# Fitting a minibinder to a Streptomyces Knr4/Smi1-like protein

How can a small helical protein cover exposed hydrocarbon while accommodating the charges and backbone groups around it? That is the problem posed by this Knr4/Smi1-like domain-containing protein from Streptomyces, whose site mixes helical surface with a proline-rich loop. Every structure here is predicted, and every binding outcome is computed from those structures rather than measured.

Target sequence: MDIPRLIGQLMSVRVVEYLEEDPVGLFPIPRLYPPAGPQQVRALEVRAGQQLEAGYRTFLSLSDGLDGFHLTMPLFGCKDWREEDGMGAASLRFLDGLRDTGIPADVGLPEDVTLFPVSVNRDVSQGVFMLDLPERWWWVGGEGSSSFFETFADLLKYAIDPSRCHPASTWHERTSLQYRLVGATLGAR

Starting binder, 64 residues: MTKEEFKELLKEVEKLLDELDIDPDNKEKLKAGLKEYERIFDEDEDDREYVENAILIMKKGLES

Predicted starting complex, target first:
Amino acid sequence: MDIPRLIGQLMSVRVVEYLEEDPVGLFPIPRLYPPAGPQQVRALEVRAGQQLEAGYRTFLSLSDGLDGFHLTMPLFGCKDWREEDGMGAASLRFLDGLRDTGIPADVGLPEDVTLFPVSVNRDVSQGVFMLDLPERWWWVGGEGSSSFFETFADLLKYAIDPSRCHPASTWHERTSLQYRLVGATLGAR
Amino acid sequence: MTKEEFKELLKEVEKLLDELDIDPDNKEKLKAGLKEYERIFDEDEDDREYVENAILIMKKGLES
Repeated sequence: MDIPRLIGQLMSVRVVEYLEEDPVGLFPIPRLYPPAGPQQVRALEVRAGQQLEAGYRTFLSLSDGLDGFHLTMPLFGCKDWREEDGMGAASLRFLDGLRDTGIPADVGLPEDVTLFPVSVNRDVSQGVFMLDLPERWWWVGGEGSSSFFETFADLLKYAIDPSRCHPASTWHERTSLQYRLVGATLGAR
Repeated sequence: MTKEEFKELLKEVEKLLDELDIDPDNKEKLKAGLKEYERIFDEDEDDREYVENAILIMKKGLES
């Protein structure tokens, strides 16, 4: 499916929400940015420590980030990693907090999973991570909720209308072990 | 893009909204959103490209 169409649907839902639910201007009108260049995307991929998920790479070729993804949560582009005290840096502090409290293990993630943040809210209490697992996306929501998605398209469909989606809330240990064994068999990292 | 091109793009999106079987209240809110994007385009030169991209992508989301 068509990442541009899903982004368009998301923007439509979010502009309506912005007009209805932001009486004091707490979060931005949804906006897109100029596309990321190929060198910027490659540098982001190095920073991520994993190949960028295909849907997210397509998104960056359309827009280097998106404001208004979910309330105060943007979707990061390459630009969000330029500043030492920007949203990228805040997302790394959020990830450190999750690791310190054992939340990745509590939801079944393997100890050696690579996690790369692509969103964090203003309060640094919720976020979205790209994973180097078959489920490429993990959304850590309010009140300790978790949702896992295979593709960026699935993540976008959930953001558009969560009532039509039933994502897994945990990663299965058996799948995690099987993934590790396949990786070790196929070669060194 | 030029202001004239942007206004034509907005007309195309409004036409799509009128052709779709959308809840009338939501359609009115979407049209109000287009007006807000037009205001930003007119008043903030630095944000024009962001708004242009938003409208172009919203058009794609409305097309079946």

The binder faces the site with its second and third helices. All replacements are in the binder, and each design is built on, and compared with, the running best.

## 1. Asp47Ala

What does Asp47Ala do in the third helix? The predicted effect is strongly negative. Asp47 forms a salt bridge with target Arg31, and with alanine the binder cannot be placed reliably. A methyl group offers arginine no polar partner, which may explain the loss. The starting design stays.

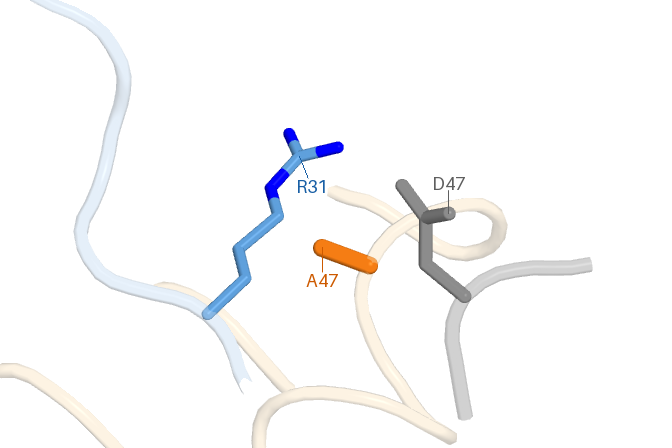
Asp47Ala beside target Arg31, with the old side chain gray, the new one orange and target residues blue. Dashes in these pictures mark polar contacts in a single prediction; the text counts only contacts that most of the models share.

## 2. Glu36Asp + Ile57Lys

How does Glu36Asp + Ile57Lys fare? The modelled interaction gets much weaker, with no dependable binding arrangement. Glu36 originally rests against target Ile29, and Ile57 against target Ile7, Gly8 and Leu32. Shortening the first side chain could cost contact, and charging the second could disturb a hydrophobic patch. Either may be responsible, and neither is kept.

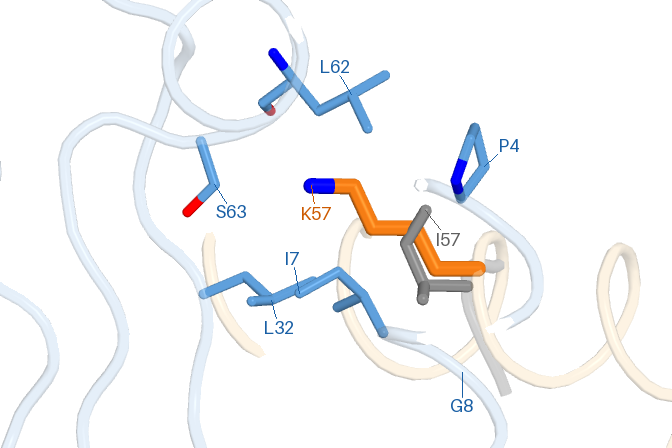
Ile57Lys, overlaid on the earlier pose, near target Ile7, Gly8 and Leu32.

## 3. Tyr37Val + Leu62Phe

What follows from Tyr37Val + Leu62Phe? The predicted effect is sharply negative, and the binder's placement becomes uncertain. Tyr37 lies against target Val15 and Ile29 and hydrogen-bonds to the backbone of target Pro30. Valine has neither its reach nor its hydroxyl. Binder Leu62 has no consistent target contact, so suspicion falls on position 37, without proof. Both are dropped.

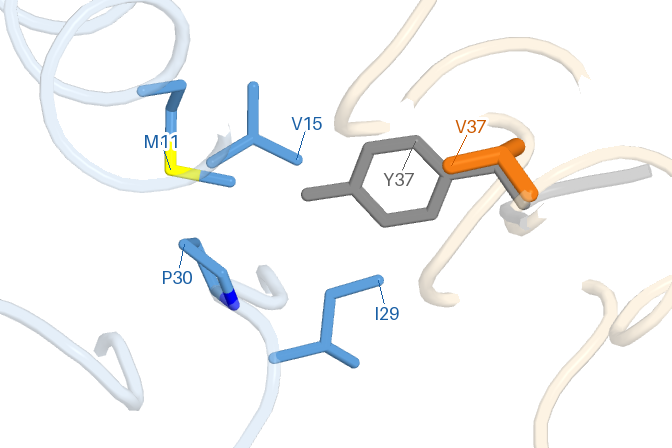
Tyr37Val, overlaid on the earlier pose, near target Val15, Ile29 and Pro30.

## 4. Asn53Leu

What does Asn53Leu bring to the third helix? The modelled interaction gets stronger. Leucine gives up asparagine's hydrogen bond to the backbone of target Tyr33 but still meets target Leu32, probably a better match for hydrocarbon than for an amide. Binder Asn26, Leu30 and Ile57 gain contacts with target Val16, Val15 and Leu62 respectively, while binder Ile40 leaves target Ile29. This becomes the running best.

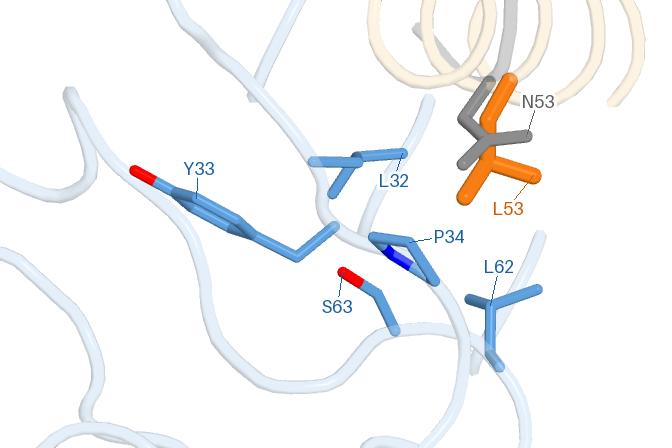
Asn53Leu beside target Leu32, Tyr33 and Pro34.

## 5. Tyr37Leu + Leu62Ile

How does the binder respond to Tyr37Leu + Leu62Ile? Its modelled interaction becomes far weaker, and no trustworthy pose emerges. Leucine, like valine, lacks the ring that meets target Val15 and Ile29 and the hydroxyl that reaches target Pro30. Binder Leu62 only grazes target Ser12, so losing tyrosine is the likelier cause. The pair is discarded.

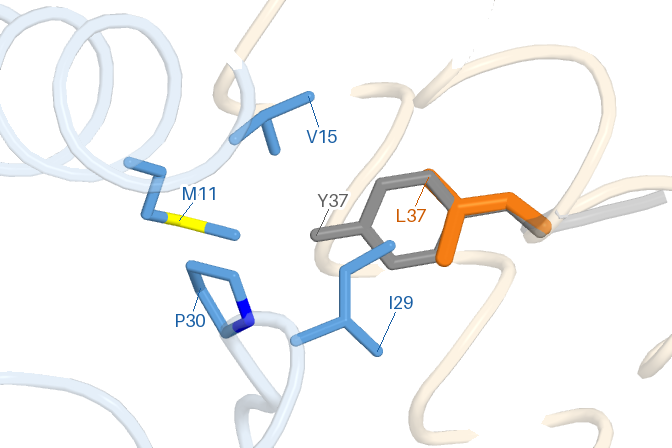
Tyr37Leu, overlaid on the earlier pose, near target Val15, Ile29 and Pro30.

## 6. Met58Asp + Glu63Met

What happens with Met58Asp + Glu63Met? The predicted effect is heavily negative, leaving the docking unresolved. Met58 nestles against target Met11 and Ser12, whereas Glu63 merely brushes target Arg5. A short, charged aspartate seems poorly suited to covering the target's methionine, although this design cannot separate the replacements. Neither carries forward.

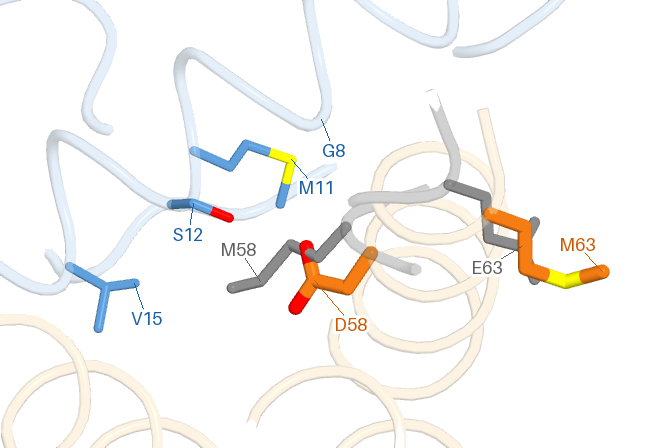
Met58Asp + Glu63Met, overlaid on the earlier pose, with target Gly8, Met11, Ser12 and Val15.

## 7. Ile57Tyr

Where does Ile57Tyr take the design? The predicted effect is positive. Tyrosine retains isoleucine's contacts with target Ile7, Leu32 and Leu62 and adds target Pro4, suggesting that a broad ring covers this hydrophobic patch more fully.

Nearby contacts change too. Binder Glu36, Ile40 and Leu53 pick up target Leu19, Ile29 and Tyr33 respectively, while binder Asn26, Leu30 and Lys60 lose their hold on target Val16, Val15 and Pro4. Tyr57 joins Leu53 in the running best.

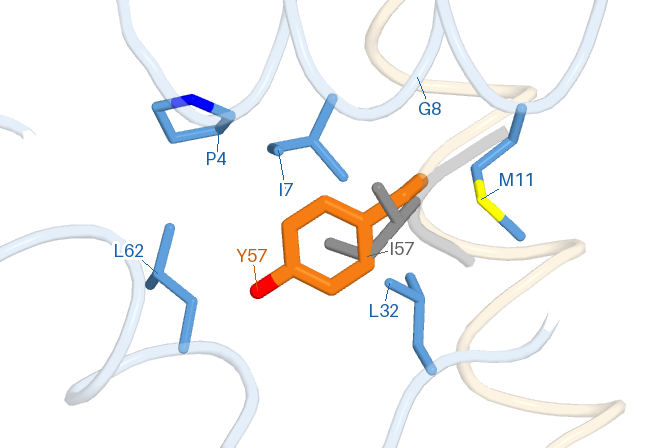
Ile57Tyr among target Pro4, Ile7, Leu32 and Leu62.

## 8. Glu36Trp

What is the effect of Glu36Trp in the second helix? The modelled interaction gets much weaker. Tryptophan touches target Leu19 and Ile29, as glutamate does, and also reaches target Pro30. These contacts do not explain the decline, but they show that touching more of the target need not help. Glu36 stays.

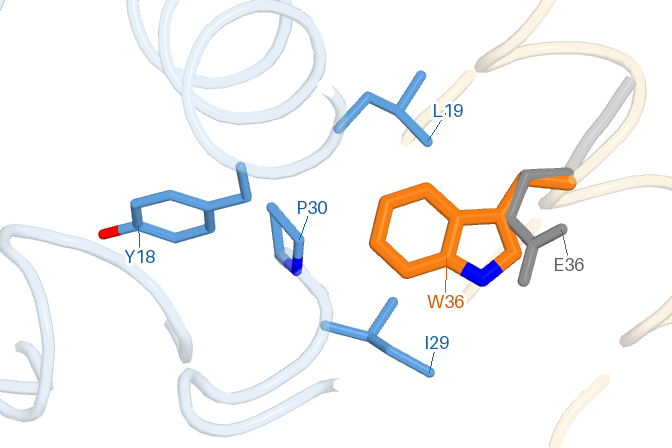
Glu36Trp beside target Tyr18, Leu19, Ile29 and Pro30.

## 9. Glu63Phe

What does Glu63Phe do near the binder's end? The predicted effect is neutral. Glu63 has no lasting target contact in the running best. Phe63 hydrogen-bonds to target Arg5, but through its backbone, so the ring apparently contributes little. The replacement is not retained.

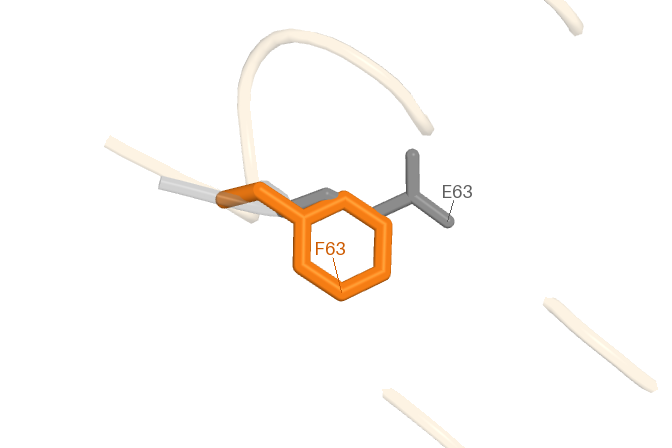
Glu63Phe, with no target residue close enough to be drawn.

## 10. Ala32Gly + Tyr50Phe

How does Ala32Gly + Tyr50Phe compare? The modelled interaction is essentially unchanged. Binder position 32 only skims target Leu19, before and after. Phe50 keeps tyrosine's contacts with target Arg31, Tyr33 and Pro34 but loses target Leu32. The hydroxyl seems dispensable here, unless the replacements offset each other. The running best stands.

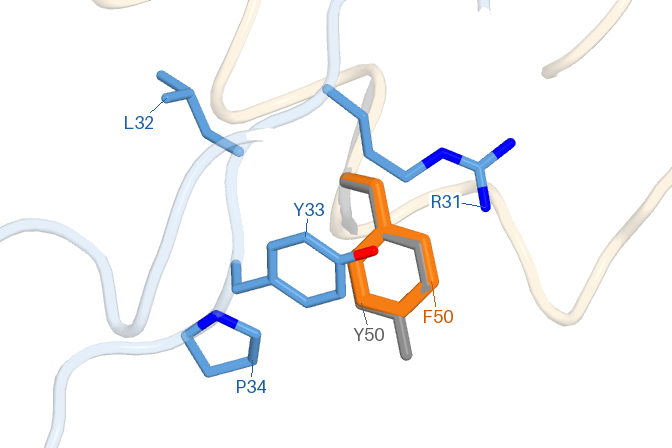
Tyr50Phe beside target Arg31, Leu32, Tyr33 and Pro34.

## 11. Met58Thr

What comes of Met58Thr? The modelled interaction gets weaker. Methionine sits snugly against target Met11 and Ser12, while threonine makes only glancing contact with these and target Gly8. Together with the earlier aspartate design, this suggests a need for a long, nonpolar side chain. Met58 remains.

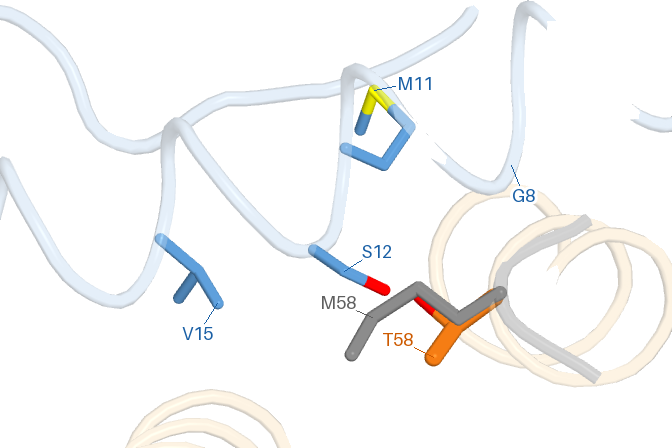
Met58Thr facing target Gly8, Met11, Ser12 and Val15.

## 12. Leu53Met + Glu63Leu

What difference does Leu53Met + Glu63Leu make? The predicted effect is negligible. Methionine preserves leucine's contacts with target Leu32, Tyr33 and Pro34 and extends to target Ser63. Binder position 63 has no regular partner in either design. Both hydrophobic side chains appear to suit position 53, and the running best is unchanged.

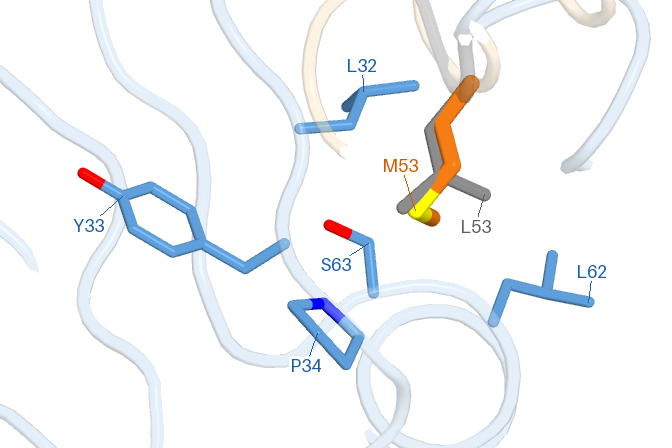
Leu53Met near target Leu32, Tyr33, Pro34 and Ser63.

## 13. Phe41Trp + Tyr50Leu

How does Phe41Trp + Tyr50Leu turn out? The predicted effect is positive. Leu50 lies along target Arg31, Leu32 and Tyr33, giving up tyrosine's contact with target Pro34. Binder position 41, in the second helix, has no persistent target contact with either ring. Leucine might fit the loop better, or tryptophan might brace the binder, but the contacts do not settle it. Both enter the running best.

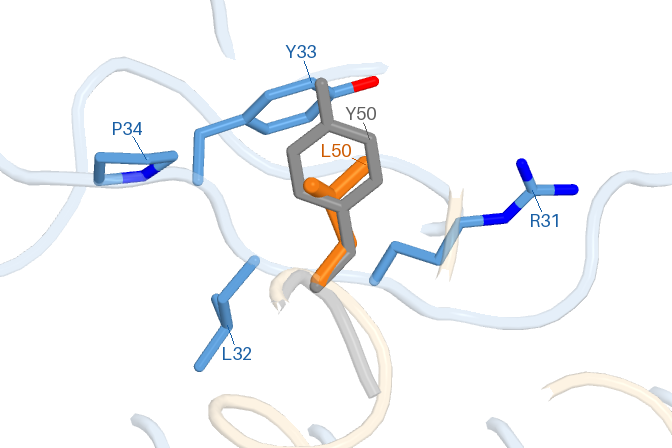
Tyr50Leu beside target Arg31, Leu32, Tyr33 and Pro34.

## 14. Tyr37Phe + Lys60Glu

What results from Tyr37Phe + Lys60Glu? The predicted effect is negative. Phe37 still meets target Val15 and Ile29 but cannot hydrogen-bond to target Pro30. Glu60 settles against target Pro4, whereas lysine only skirts target Pro4 and Arg5.

Binder Glu36 trades target Ile29 for Tyr18, binder Asp47 adds close contact with target Arg31, and binder Leu50 gains a hydrogen bond between its backbone and that of target Leu32. The missing hydroxyl is a plausible cause of the decline, though it is not isolated. Neither replacement is kept.

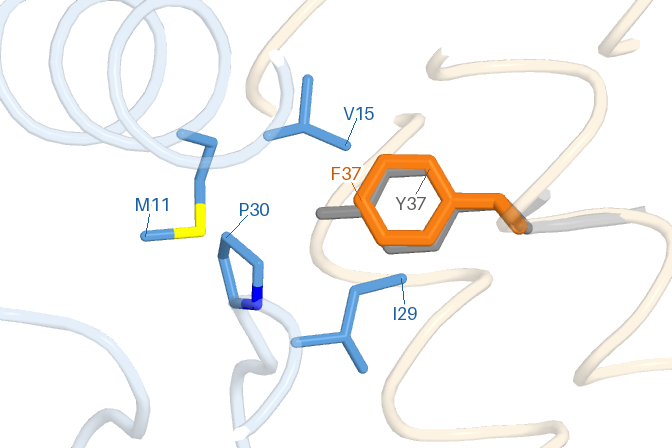
Tyr37Phe near target Val15, Ile29 and Pro30.

## 15. Glu36Ser

What does Glu36Ser do? The modelled interaction weakens greatly. Serine loses glutamate's contacts with target Leu19 and Ile29, and the binder shifts. Binder Lys29 loses its salt bridge with target Glu20, and binder Tyr37 parts from target Ile29. Since tryptophan also fares badly, glutamate's particular length, shape or charge may help set the pose. Glu36 is retained.

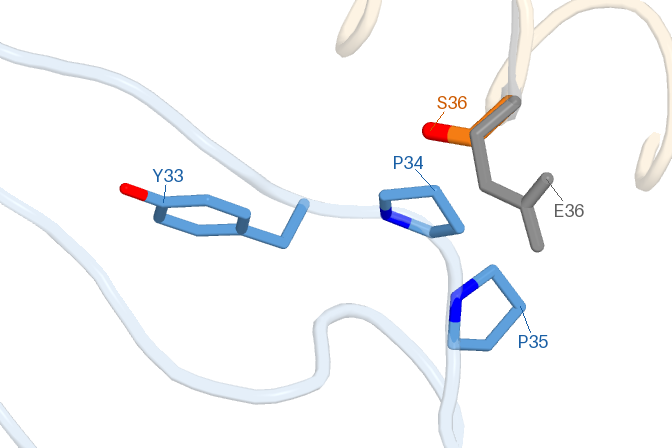
Glu36Ser, with the old binder overlaid on the new pose and target Tyr33, Pro34 and Pro35 drawn.

## 16. Asp47Ser

How does Asp47Ser fare? The modelled interaction stays about level. A hydrogen bond to target Arg31 takes the place of the salt bridge, and binder Tyr37 gains contact with target Pro30. Set beside alanine, which is tested in the starting design, serine suggests that a polar partner matters more than a negative charge. Asp47 stays in the running best.

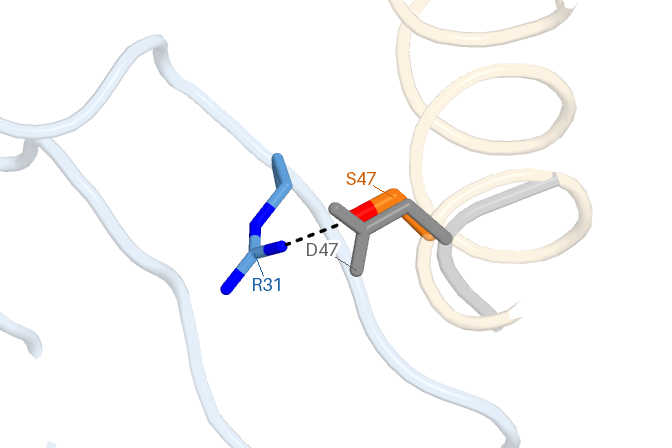
Asp47Ser beside target Arg31.

## What this target wants

The best design overall is design 13, carrying Phe41Trp + Tyr50Leu + Asn53Leu + Ile57Tyr. Its modelled interaction is far stronger than that of the starting design, and its interface is predicted with confidence.

Final binder: MTKEEFKELLKEVEKLLDELDIDPDNKEKLKAGLKEYERIWDEDEDDRELVELAILYMKKGLES

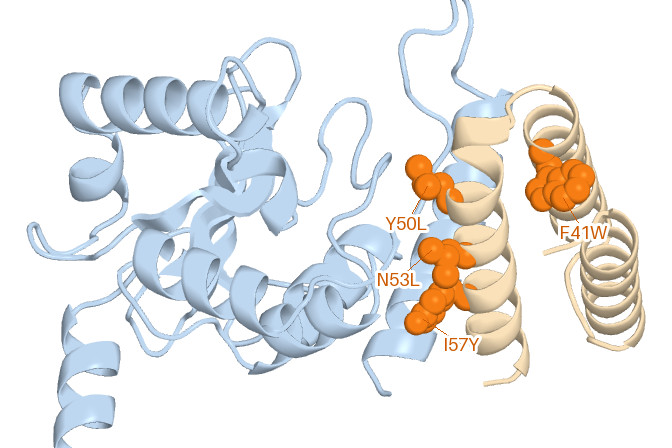
The final complex, with the target pale blue, the binder pale orange and side chains that differ from the start as orange spheres.

On the binder's third helix, the predictions favor hydrophobic coverage: leucine or methionine at 53 against target Leu32 to Pro34, tyrosine at 57 over target Pro4, Ile7, Leu32 and Leu62, and methionine at 58 against target Met11. Leu50 is favored in combination with Trp41. Position 47 does best with a polar partner for target Arg31, either aspartate or serine.

On the second helix, they favor Glu36 against target Leu19 and Ile29, and Tyr37 with its ring on target Val15 and Ile29 and its hydrogen bond to target Pro30. Binder Lys29, Leu30, Ile40, Glu49 and Ser64 also contact the target but remain untested, while binder position 63 appears tolerant.

The predictions discourage alanine at 47, serine or tryptophan at 36, and short polar side chains at 58. With less certainty, because these replacements come in pairs, they also argue against a charge at 57 and against giving up Tyr37.